# Mutating a nanobody against a DUF600 family protein

The target is a DUF600 family protein from Paracoccaceae.

Target sequence: MSEMADLIGAIVGNHKAFEGPWVTFSLVIGFDKDGDPDNSYGYLYKPDGDFEAITAGLRTVRPAMAAYLRSVYSDGPRPLKMLIQFDRTSGRFNVQFEDKDPKCWAVTPADIYGFIESLRPKFEP

Starting nanobody, numbered sequentially along the chain: QVQLVESGGGLVQAGGSLRLSCAASGFTISNRHMAWYRQAPGKEREWVAAILAFGDTTKYADSVKGRFTISRDNAKNTVYLQMNSLKPEDTAVYYCYVFASRHYWGQGTQVTVSA

The two are predicted to dock like this:
Amino acid sequence: MSEMADLIGAIVGNHKAFEGPWVTFSLVIGFDKDGDPDNSYGYLYKPDGDFEAITAGLRTVRPAMAAYLRSVYSDGPRPLKMLIQFDRTSGRFNVQFEDKDPKCWAVTPADIYGFIESLRPKFEP
Amino acid sequence: QVQLVESGGGLVQAGGSLRLSCAASGFTISNRHMAWYRQAPGKEREWVAAILAFGDTTKYADSVKGRFTISRDNAKNTVYLQMNSLKPEDTAVYYCYVFASRHYWGQGTQVTVSA
């Protein structure tokens, strides 16, 4: 899908951590009342099992996000949050939308390592 | 090589203040969640505070909320723990920690709070 490819390209092109080794990423994006990205957080995951925190460049991803959301939401309200996951090796992606719970995918400070692992993409063979 | 080196510990009277520093080398702290832990004699190591990569959000154990402040200076690659209103119960070795694929701990710095 060309809209998703443009969105992933905007995400990867906007963060310096993607200049190093990585296999997958997970990125949570929250939206404001007008449906524009207004916050993001997530991780890229490396071949050695390590990870780095990442964010989207919100202004940079906005055009591609608008195009993608238009392609999947022809005339509805926008989600509260979305989770984007991508596997560089296979080119597979996963998108999940959350419309109600602002705590969905929220960081768990008492178990931060568990949170990082809970977001690690798992694509079926 | 990843290293974390704590400093700033010492002996202080109850009600006093100390500021701990954790100088990191071998990696850049700006994309990492960082934390402080402590271990009193005969007790298990316990989490004290964390500073998250996402907007530098800070989190604290209940026993230190309102008294301790975690912060960092990315330009100096250093994490801090400001400890105010110290109590004898805060006596412990304090360790800096980075959340990574391996456990990386500093050597620790002793804090002793006298009555």
């Amino acid at each position: 899908m060309s809209e998703m490819a443009d969105l992933i390209g905007a995400i990867v092109g906007n963060h310096k951590a993607f200049e190093g080794p990585w296999v997958t990423f997970s990125l949570v994006i929250g939206f404001d009342k007008d449906g524009d990205p207004d916050n993001s957080y997530g991780y890229l995951y490396k071949p050695d099992g390590d990870f780095e925190a990442i964010t989207a460049g919100l202004r940079t991803v906005r055009p591609a996000m608008a195009a993608y959301l238009r392609s999947v939401y022809s005339d509805g309200p926008r989600p509260l949050k979305m989770l984007i996951q991508f596997d560089r090796t296979s080119g597979r992606f996963n998108v999940q939308f959350e419309d109600k719970d602002p705590k969905c995918w929220a960081v768990t400070p008492a178990d931060i390592y568990g949170f990082i692992e809970s977001l690690r993409p798992k694509f079926e063979p | 090589q990843v290293q974390l080196v704590e400093s700033g510990g010492g002996l202080v009277q109850a009600g006093g203040s100390l500021r701990l520093s954790c100088a990191a080398s071998g990696f850049t702290i700006s994309n990492r969640h960082m934390a402080w832990y402590r271990q009193a004699p005969g007790k298990e190591r316990e989490w004290v505070a964390a500073i998250l990569a996402f907007g530098d959000t800070t989190k604290y154990a209940d026993s230190v909320k309102g008294r301790f402040t975690i912060s960092r200076d990315n330009a100096k690659n250093t994490v801090y723990l400001q400890m105010n209103s110290l109590k004898p119960e805060d006596t412990a070795v304090y360790y800096c920690y980075v959340f990574a694929s391996r456990h990386y701990w500093g050597q620790g710095t002793q804090v002793t709070v006298s009555a």

All structures and binding outcomes here are computational estimates, and none has been measured.

## H33L

The nanobody's H33, in CDR1, hydrogen-bonds to target Y43 and rests against both Y43 and I112. With leucine in its place, the mutant scores far below the starting design and is dropped. No reliable binding pose emerges. Leucine has neither a ring nor a polar group, so it probably cannot engage the tyrosine as histidine does.

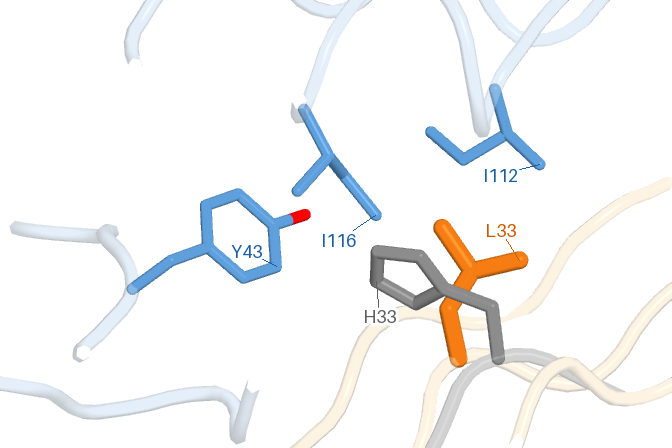
H33L, with the old side chain in gray, the new one in orange, and target Y43, I112 and I116 in blue. Each close-up shows one of several predicted models, with close polar atoms joined by dashes; the discussion ignores those that don't recur across predictions.

## R32E

Next door in CDR1, R32 forms a salt bridge with target D50 and a hydrogen bond to the backbone of target F51. The predicted effect of changing it to glutamate is strongly negative, so arginine stays. The model cannot place this mutant with confidence, plausibly because attraction to D50 has turned into repulsion.

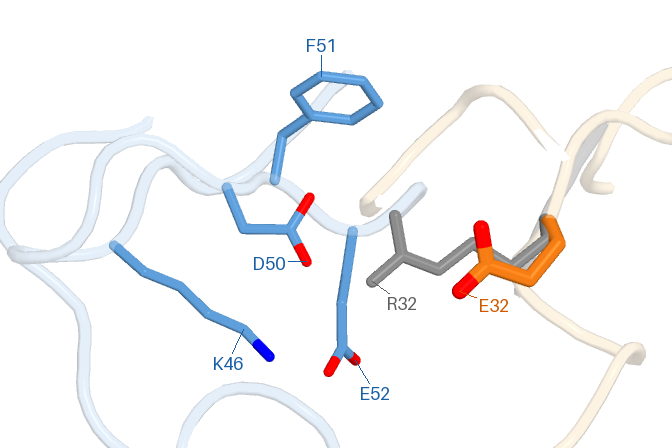
R32E laid onto the earlier design's pose, near target K46, D50, F51 and E52.

## R32K and A50F

This mutant replaces the salt-bridging R32 with lysine and puts phenylalanine at A50, a CDR2 residue that only grazes target I112. It comes out far behind the starting design in the prediction, and its pose is uncertain. Lysine keeps the charge but may miss arginine's hydrogen-bonding geometry, while phenylalanine may be too bulky. Either mutation could be responsible, and neither is kept.

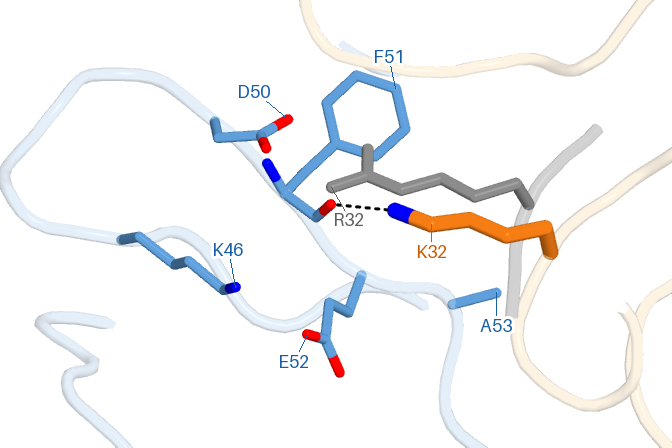
R32K beside target K46, D50, F51, E52 and A53.

## F99R

In CDR3, F99 lies against target Y113. Arginine here is expected to hurt badly, and the starting design stands. There is no dependable pose to inspect, but a flexible, charged side chain is probably a poor substitute for an aromatic ring on this largely nonpolar patch.

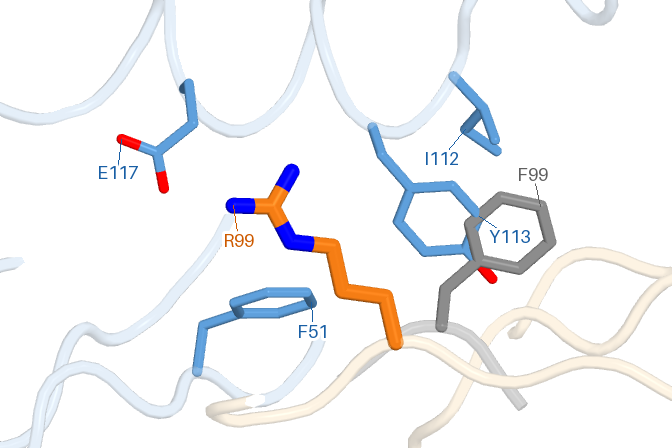
F99R with target F51, I112, Y113 and E117.

## F54G

The ring of F54, in CDR2, nestles among target Y41, G42, Y43, A53 and V107. When glycine replaces it, the modelled interaction gets much weaker, and the mutation is rejected. No convincing pose remains. Removing the side chain presumably empties this site and may also loosen the loop.

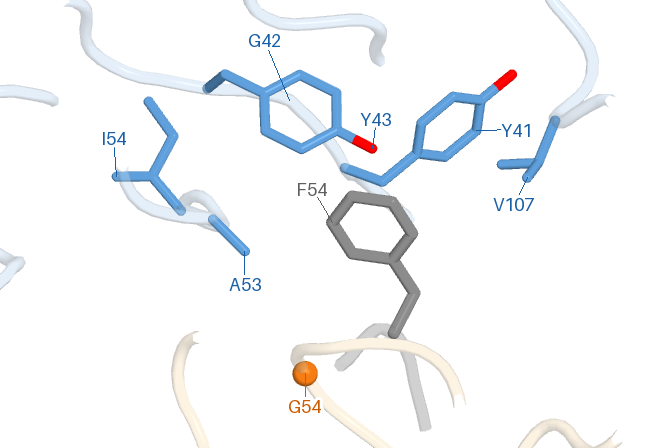
F54G laid onto the earlier design's pose, among target Y41, G42, Y43, A53 and V107.

## F54S

Serine puts a small polar group where F54 meets that same target surface. This mutant also scores far below the starting design, lacks a trustworthy pose and is discarded. Since serine is less flexible than glycine, the missing ring is the simpler explanation for both results.

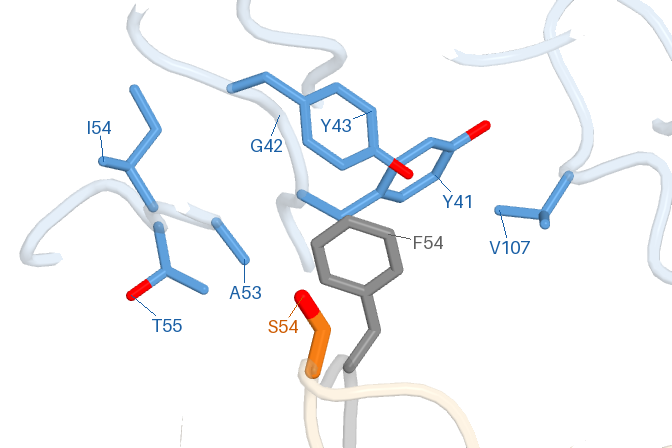
F54S among target Y41, G42, Y43, A53, T55 and V107.

## S101N

S101, in CDR3, touches target D50 and hydrogen-bonds to it through its own backbone. With asparagine here, the mutant comes out ahead in the prediction and becomes the best design so far. N101 still touches D50, although the backbone hydrogen bond is absent from this model. A longer polar side chain may suit the spot, but the contacts do not explain the gain.

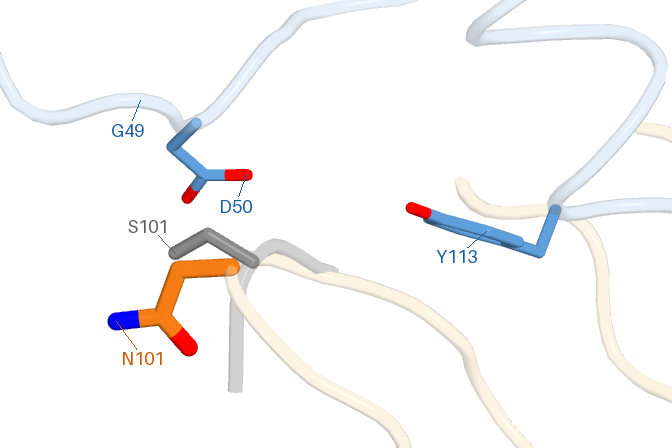
S101N near target G49, D50 and Y113.

## Y97F and R102A

Two CDR3 residues change together: Y97, which brushes target Y113, becomes phenylalanine, and R102, which has no consistent target contact, becomes alanine. The predicted effect is positive, and both mutations join S101N.

F97 now packs against target Y113, and A102 just reaches it. Elsewhere, binder N31 gains packing and a hydrogen bond with target E52, and its bond to target A53 now runs backbone to backbone. Binder H33 loses contact with target I112, and binder Y37 loses a hydrogen bond to the backbone of target A110. Shedding a hydroxyl or a bulky charge may let the nanobody settle differently, but neither mutation can be credited alone.

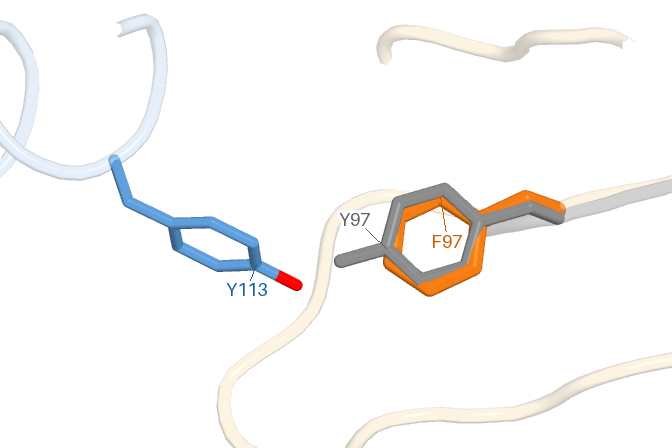
Y97F beside target Y113, with the earlier binder laid onto the mutant's pose.

## F54V

Valine offers a smaller hydrophobic side chain in place of F54, which spans target Y41, G42, Y43, A53 and V107. The mutant scores far below the best design so far and is set aside. V54 reaches only target Y41 and T55, although binder L52 picks up contact with target V107. Hydrophobicity alone seems insufficient without the reach of a broad, flat ring.

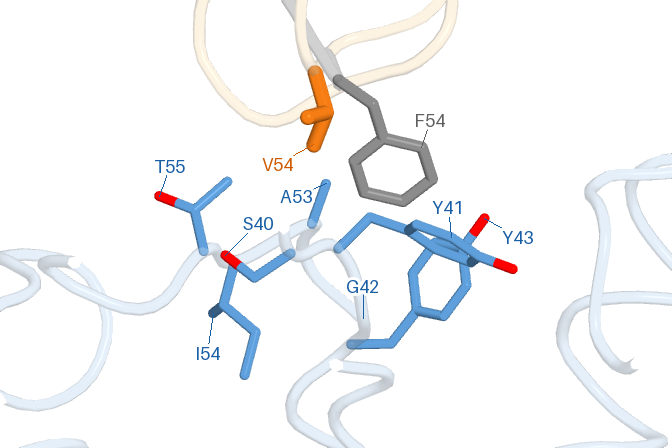
F54V with target Y41, G42, Y43, A53 and T55.

## A50P

In the best design so far, A50 of CDR2 makes no lasting contact with the target. Proline here is expected to help, and it is carried forward. P50 sits against target P109 and I112, while binder H33 regains I112 and binder L52 meets target V107. The compact, nonpolar ring probably fills a small gap and tightens the packing around it.

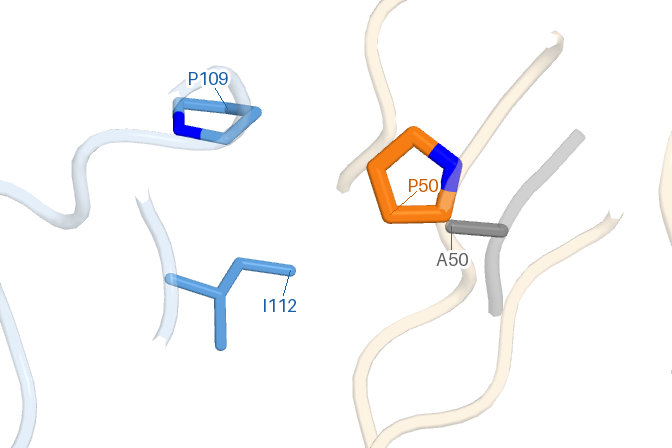
A50P next to target P109 and I112.

## T28I

T28, a CDR1 residue with no regular partner on the target, becomes isoleucine. The prediction is essentially unchanged, so threonine is retained. I28 finds no partner either, which likely explains why the position tolerates the swap.

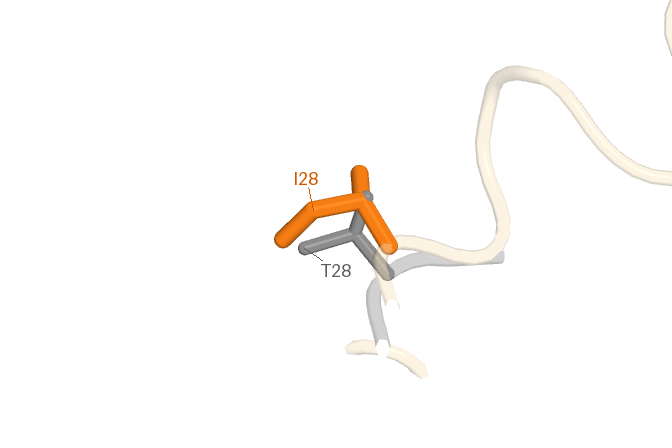
T28I, with no target residue close enough to be drawn.

## H33A

Alanine trims away the ring of binder H33, which hydrogen-bonds to target Y43 and packs with Y43 and I112. The modelled interaction becomes far weaker, and histidine stays. As with leucine, the pose is unreliable. Both a small and a larger aliphatic residue fare poorly, suggesting that the hydrogen-bonding ring itself matters.

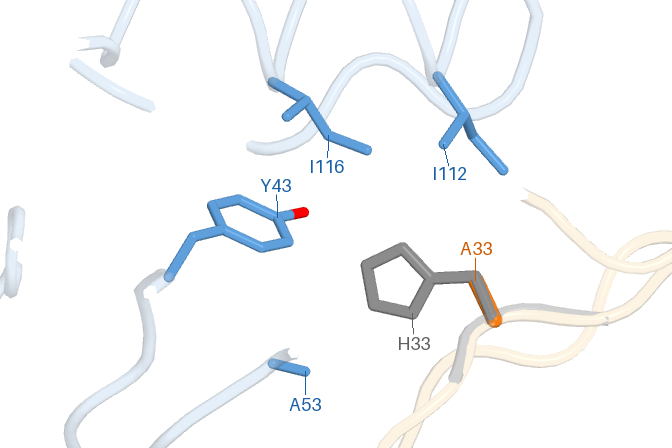
H33A laid onto the earlier design's pose, near target Y43, A53, I112 and I116.

## K59T

K59, in CDR2, leans on target P109. A threonine mutant scores about level with the best design so far and is not adopted. T59 touches the same proline, so this contact appears to need neither lysine's length nor its charge.

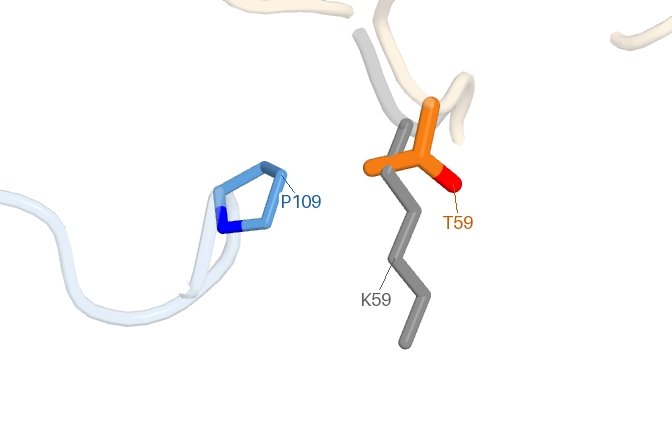
K59T beside target P109.

## L52Y and F54V

In CDR2, tyrosine replaces L52, which contacts target V107 and I112, while valine replaces F54 in its site around target Y41 and Y43. The pair comes out far behind in the prediction and is dropped. Y52 keeps leucine's partners, but V54 again reaches only target Y41 and T55, and binder H33 slips off target I112. F54V was very costly alone and probably accounts for much of this loss; a ring at position 52 does not rescue it.

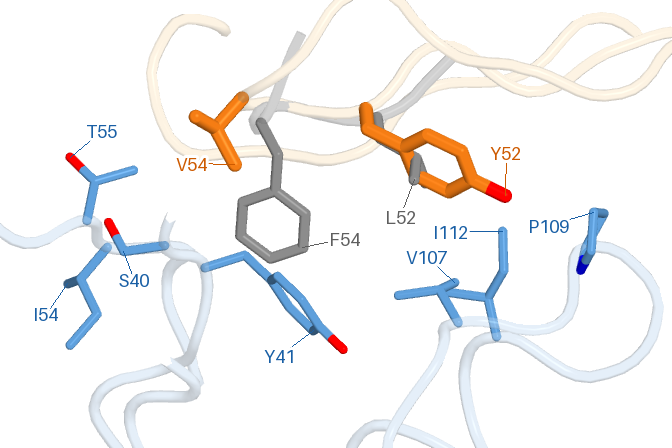
L52Y and F54V with target Y41, T55, V107, P109 and I112.

## A100G and N101S

In CDR3, A100 becomes glycine and N101 returns to serine. The backbone of A100 hydrogen-bonds to target Y113. N101 by now touches target G49 and D50, bonds to the backbone of target D48, and uses its own backbone to bond to D50.

The predicted effect is strongly negative, and neither mutation is kept. The bonds to Y113 and D50 survive, but the D48 and G49 contacts vanish. Binder N31 also stops packing against target E52, and binder R32 loses its bond to target F51 while moving away from target K46. The shorter serine and a more flexible loop may both contribute.

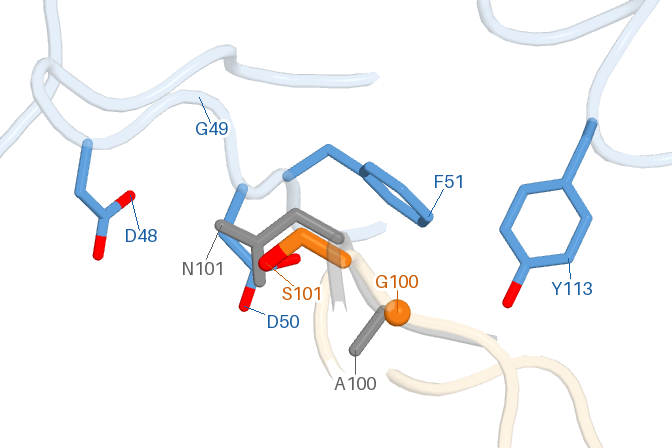
A100G and N101S near target D48, G49, D50, F51 and Y113.

## I29F

I29, in CDR1, has no persistent contact with the target. The phenylalanine mutant scores above the best design so far and takes its place. F29 does not engage the target either, so the contacts leave the gain unexplained. One possibility is that the larger side chain supports the loop carrying N31, R32 and H33.

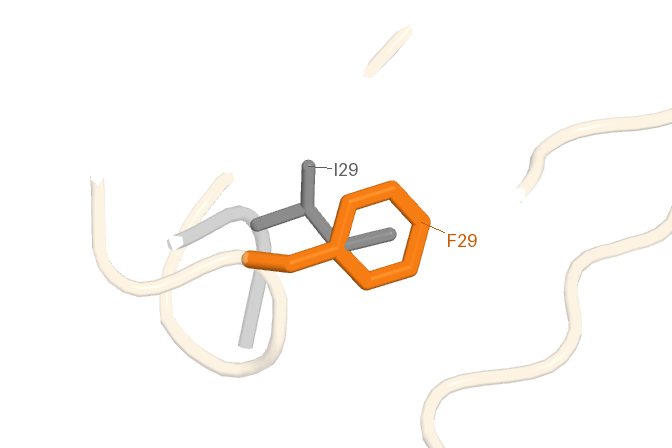
I29F, with no target residue near enough to show.

## R32H and F97H

Histidine replaces both R32 in CDR1 and F97 in CDR3. R32 pairs with target D50 and bonds to the backbone of target F51, close to the like charge of target K46, while F97 rests on target Y113. Together the mutations are expected to hurt greatly, and both are rejected.

H32 keeps the F51 bond and touches target E52, but offers D50 a hydrogen bond instead of a salt bridge. H97 still meets Y113, and binder F99 gains contact with F51. In CDR2, however, P50, L52 and K59 lose target I112, V107 and P109, respectively. The missing salt bridge or a more polar ring at position 97 could be shifting the nanobody; their effects cannot be separated.

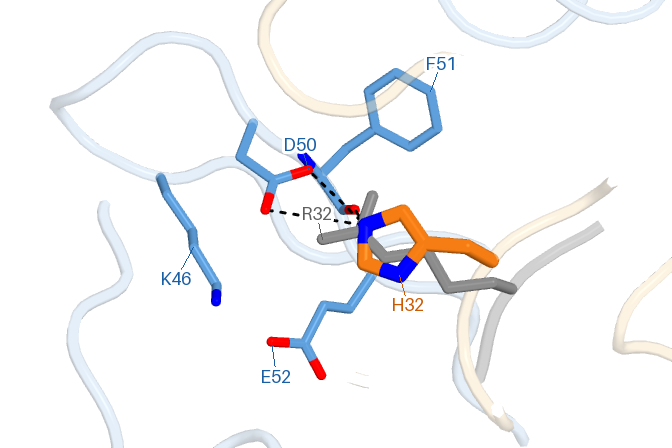
R32H with target K46, D50, F51 and E52.

## N101Y

Tyrosine replaces N101, the CDR3 residue lying along target D48, G49 and D50. The predicted effect is roughly neutral, so asparagine remains. Y101 loses the hydrogen bond to D48 but keeps the G49 and D50 contacts. That bond therefore seems dispensable, perhaps because a side chain larger than serine can cover this surface without it.

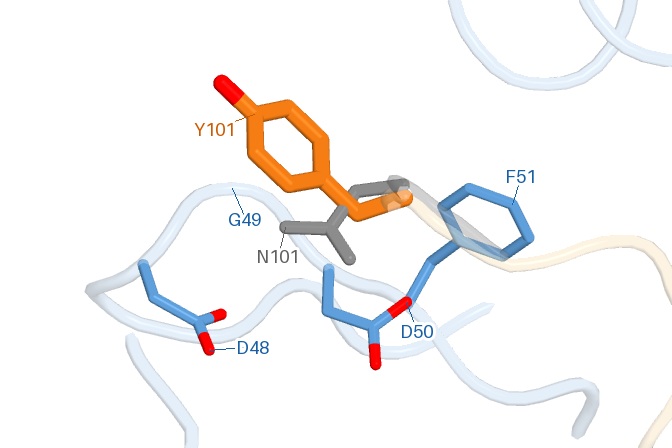
N101Y alongside target D48, G49, D50 and F51.

## L52M

L52, in CDR2, sits against target V107 and I112. With methionine, the modelled interaction is about as strong as before, and leucine is kept. M52 touches the same residues, suggesting that either nonpolar side chain serves this patch.

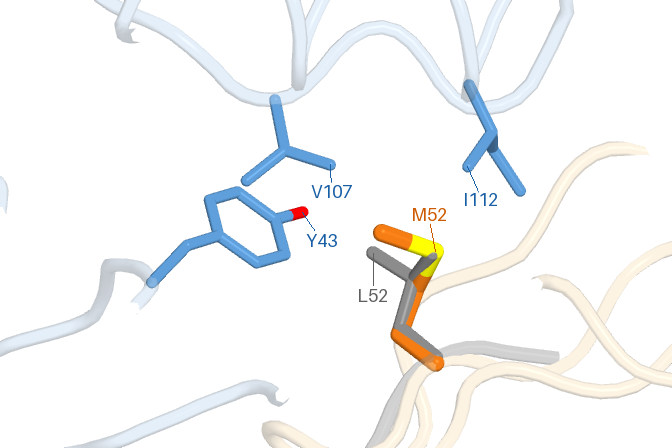
L52M near target Y43, V107 and I112.

## The final design and what the target wants

The best design overall carries I29F, A50P, Y97F, S101N and R102A. It comes out far ahead of the starting nanobody in the prediction, and its interface is modelled with confidence.

Final sequence: QVQLVESGGGLVQAGGSLRLSCAASGFTFSNRHMAWYRQAPGKEREWVAPILAFGDTTKYADSVKGRFTISRDNAKNTVYLQMNSLKPEDTAVYYCFVFANAHYWGQGTQVTVSA

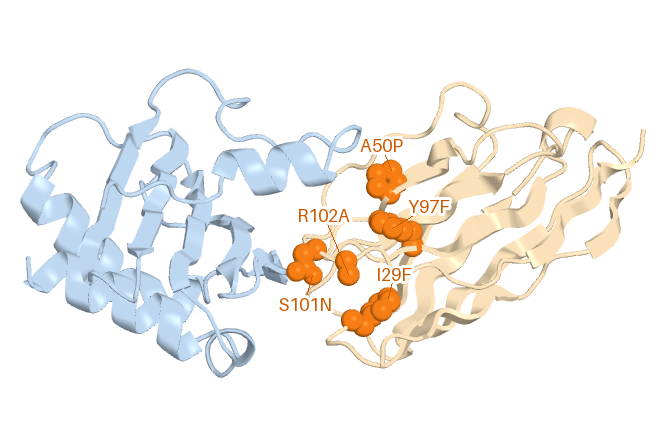
The whole final complex, with the target in pale blue, the binder in pale orange and the side chains that differ from the start as orange spheres.

The predictions favor a binder anchored by F54, H33 and R32. F54 spreads a broad aromatic ring over target Y41, G42, Y43, A53 and V107. H33 presents a hydrogen-bonding ring to target Y43. R32 supplies a positive charge for target D50 and a hydrogen bond to the backbone of target F51, while neighbouring N31 bonds to target E52 and A53.

Around these anchors, the models favor nonpolar packing on the target stretch from V107 to Y113: a compact proline at binder position 50, leucine or methionine at 52, and phenylalanines at 97 and 99. Position 101 does well with asparagine or tyrosine. Phenylalanine is favored at 29 despite having no steady target contact, and alanine at 102 is supported only together with F97. Positions 28 and 59 tolerate the substitutions tried.

The predictions argue against shrinking F54, making H33 aliphatic, reversing the charge of R32 or putting arginine at 99. Lysine or histidine at 32, phenylalanine at 50, histidine at 97 and glycine at 100 also call for caution, though each was tried only alongside another mutation.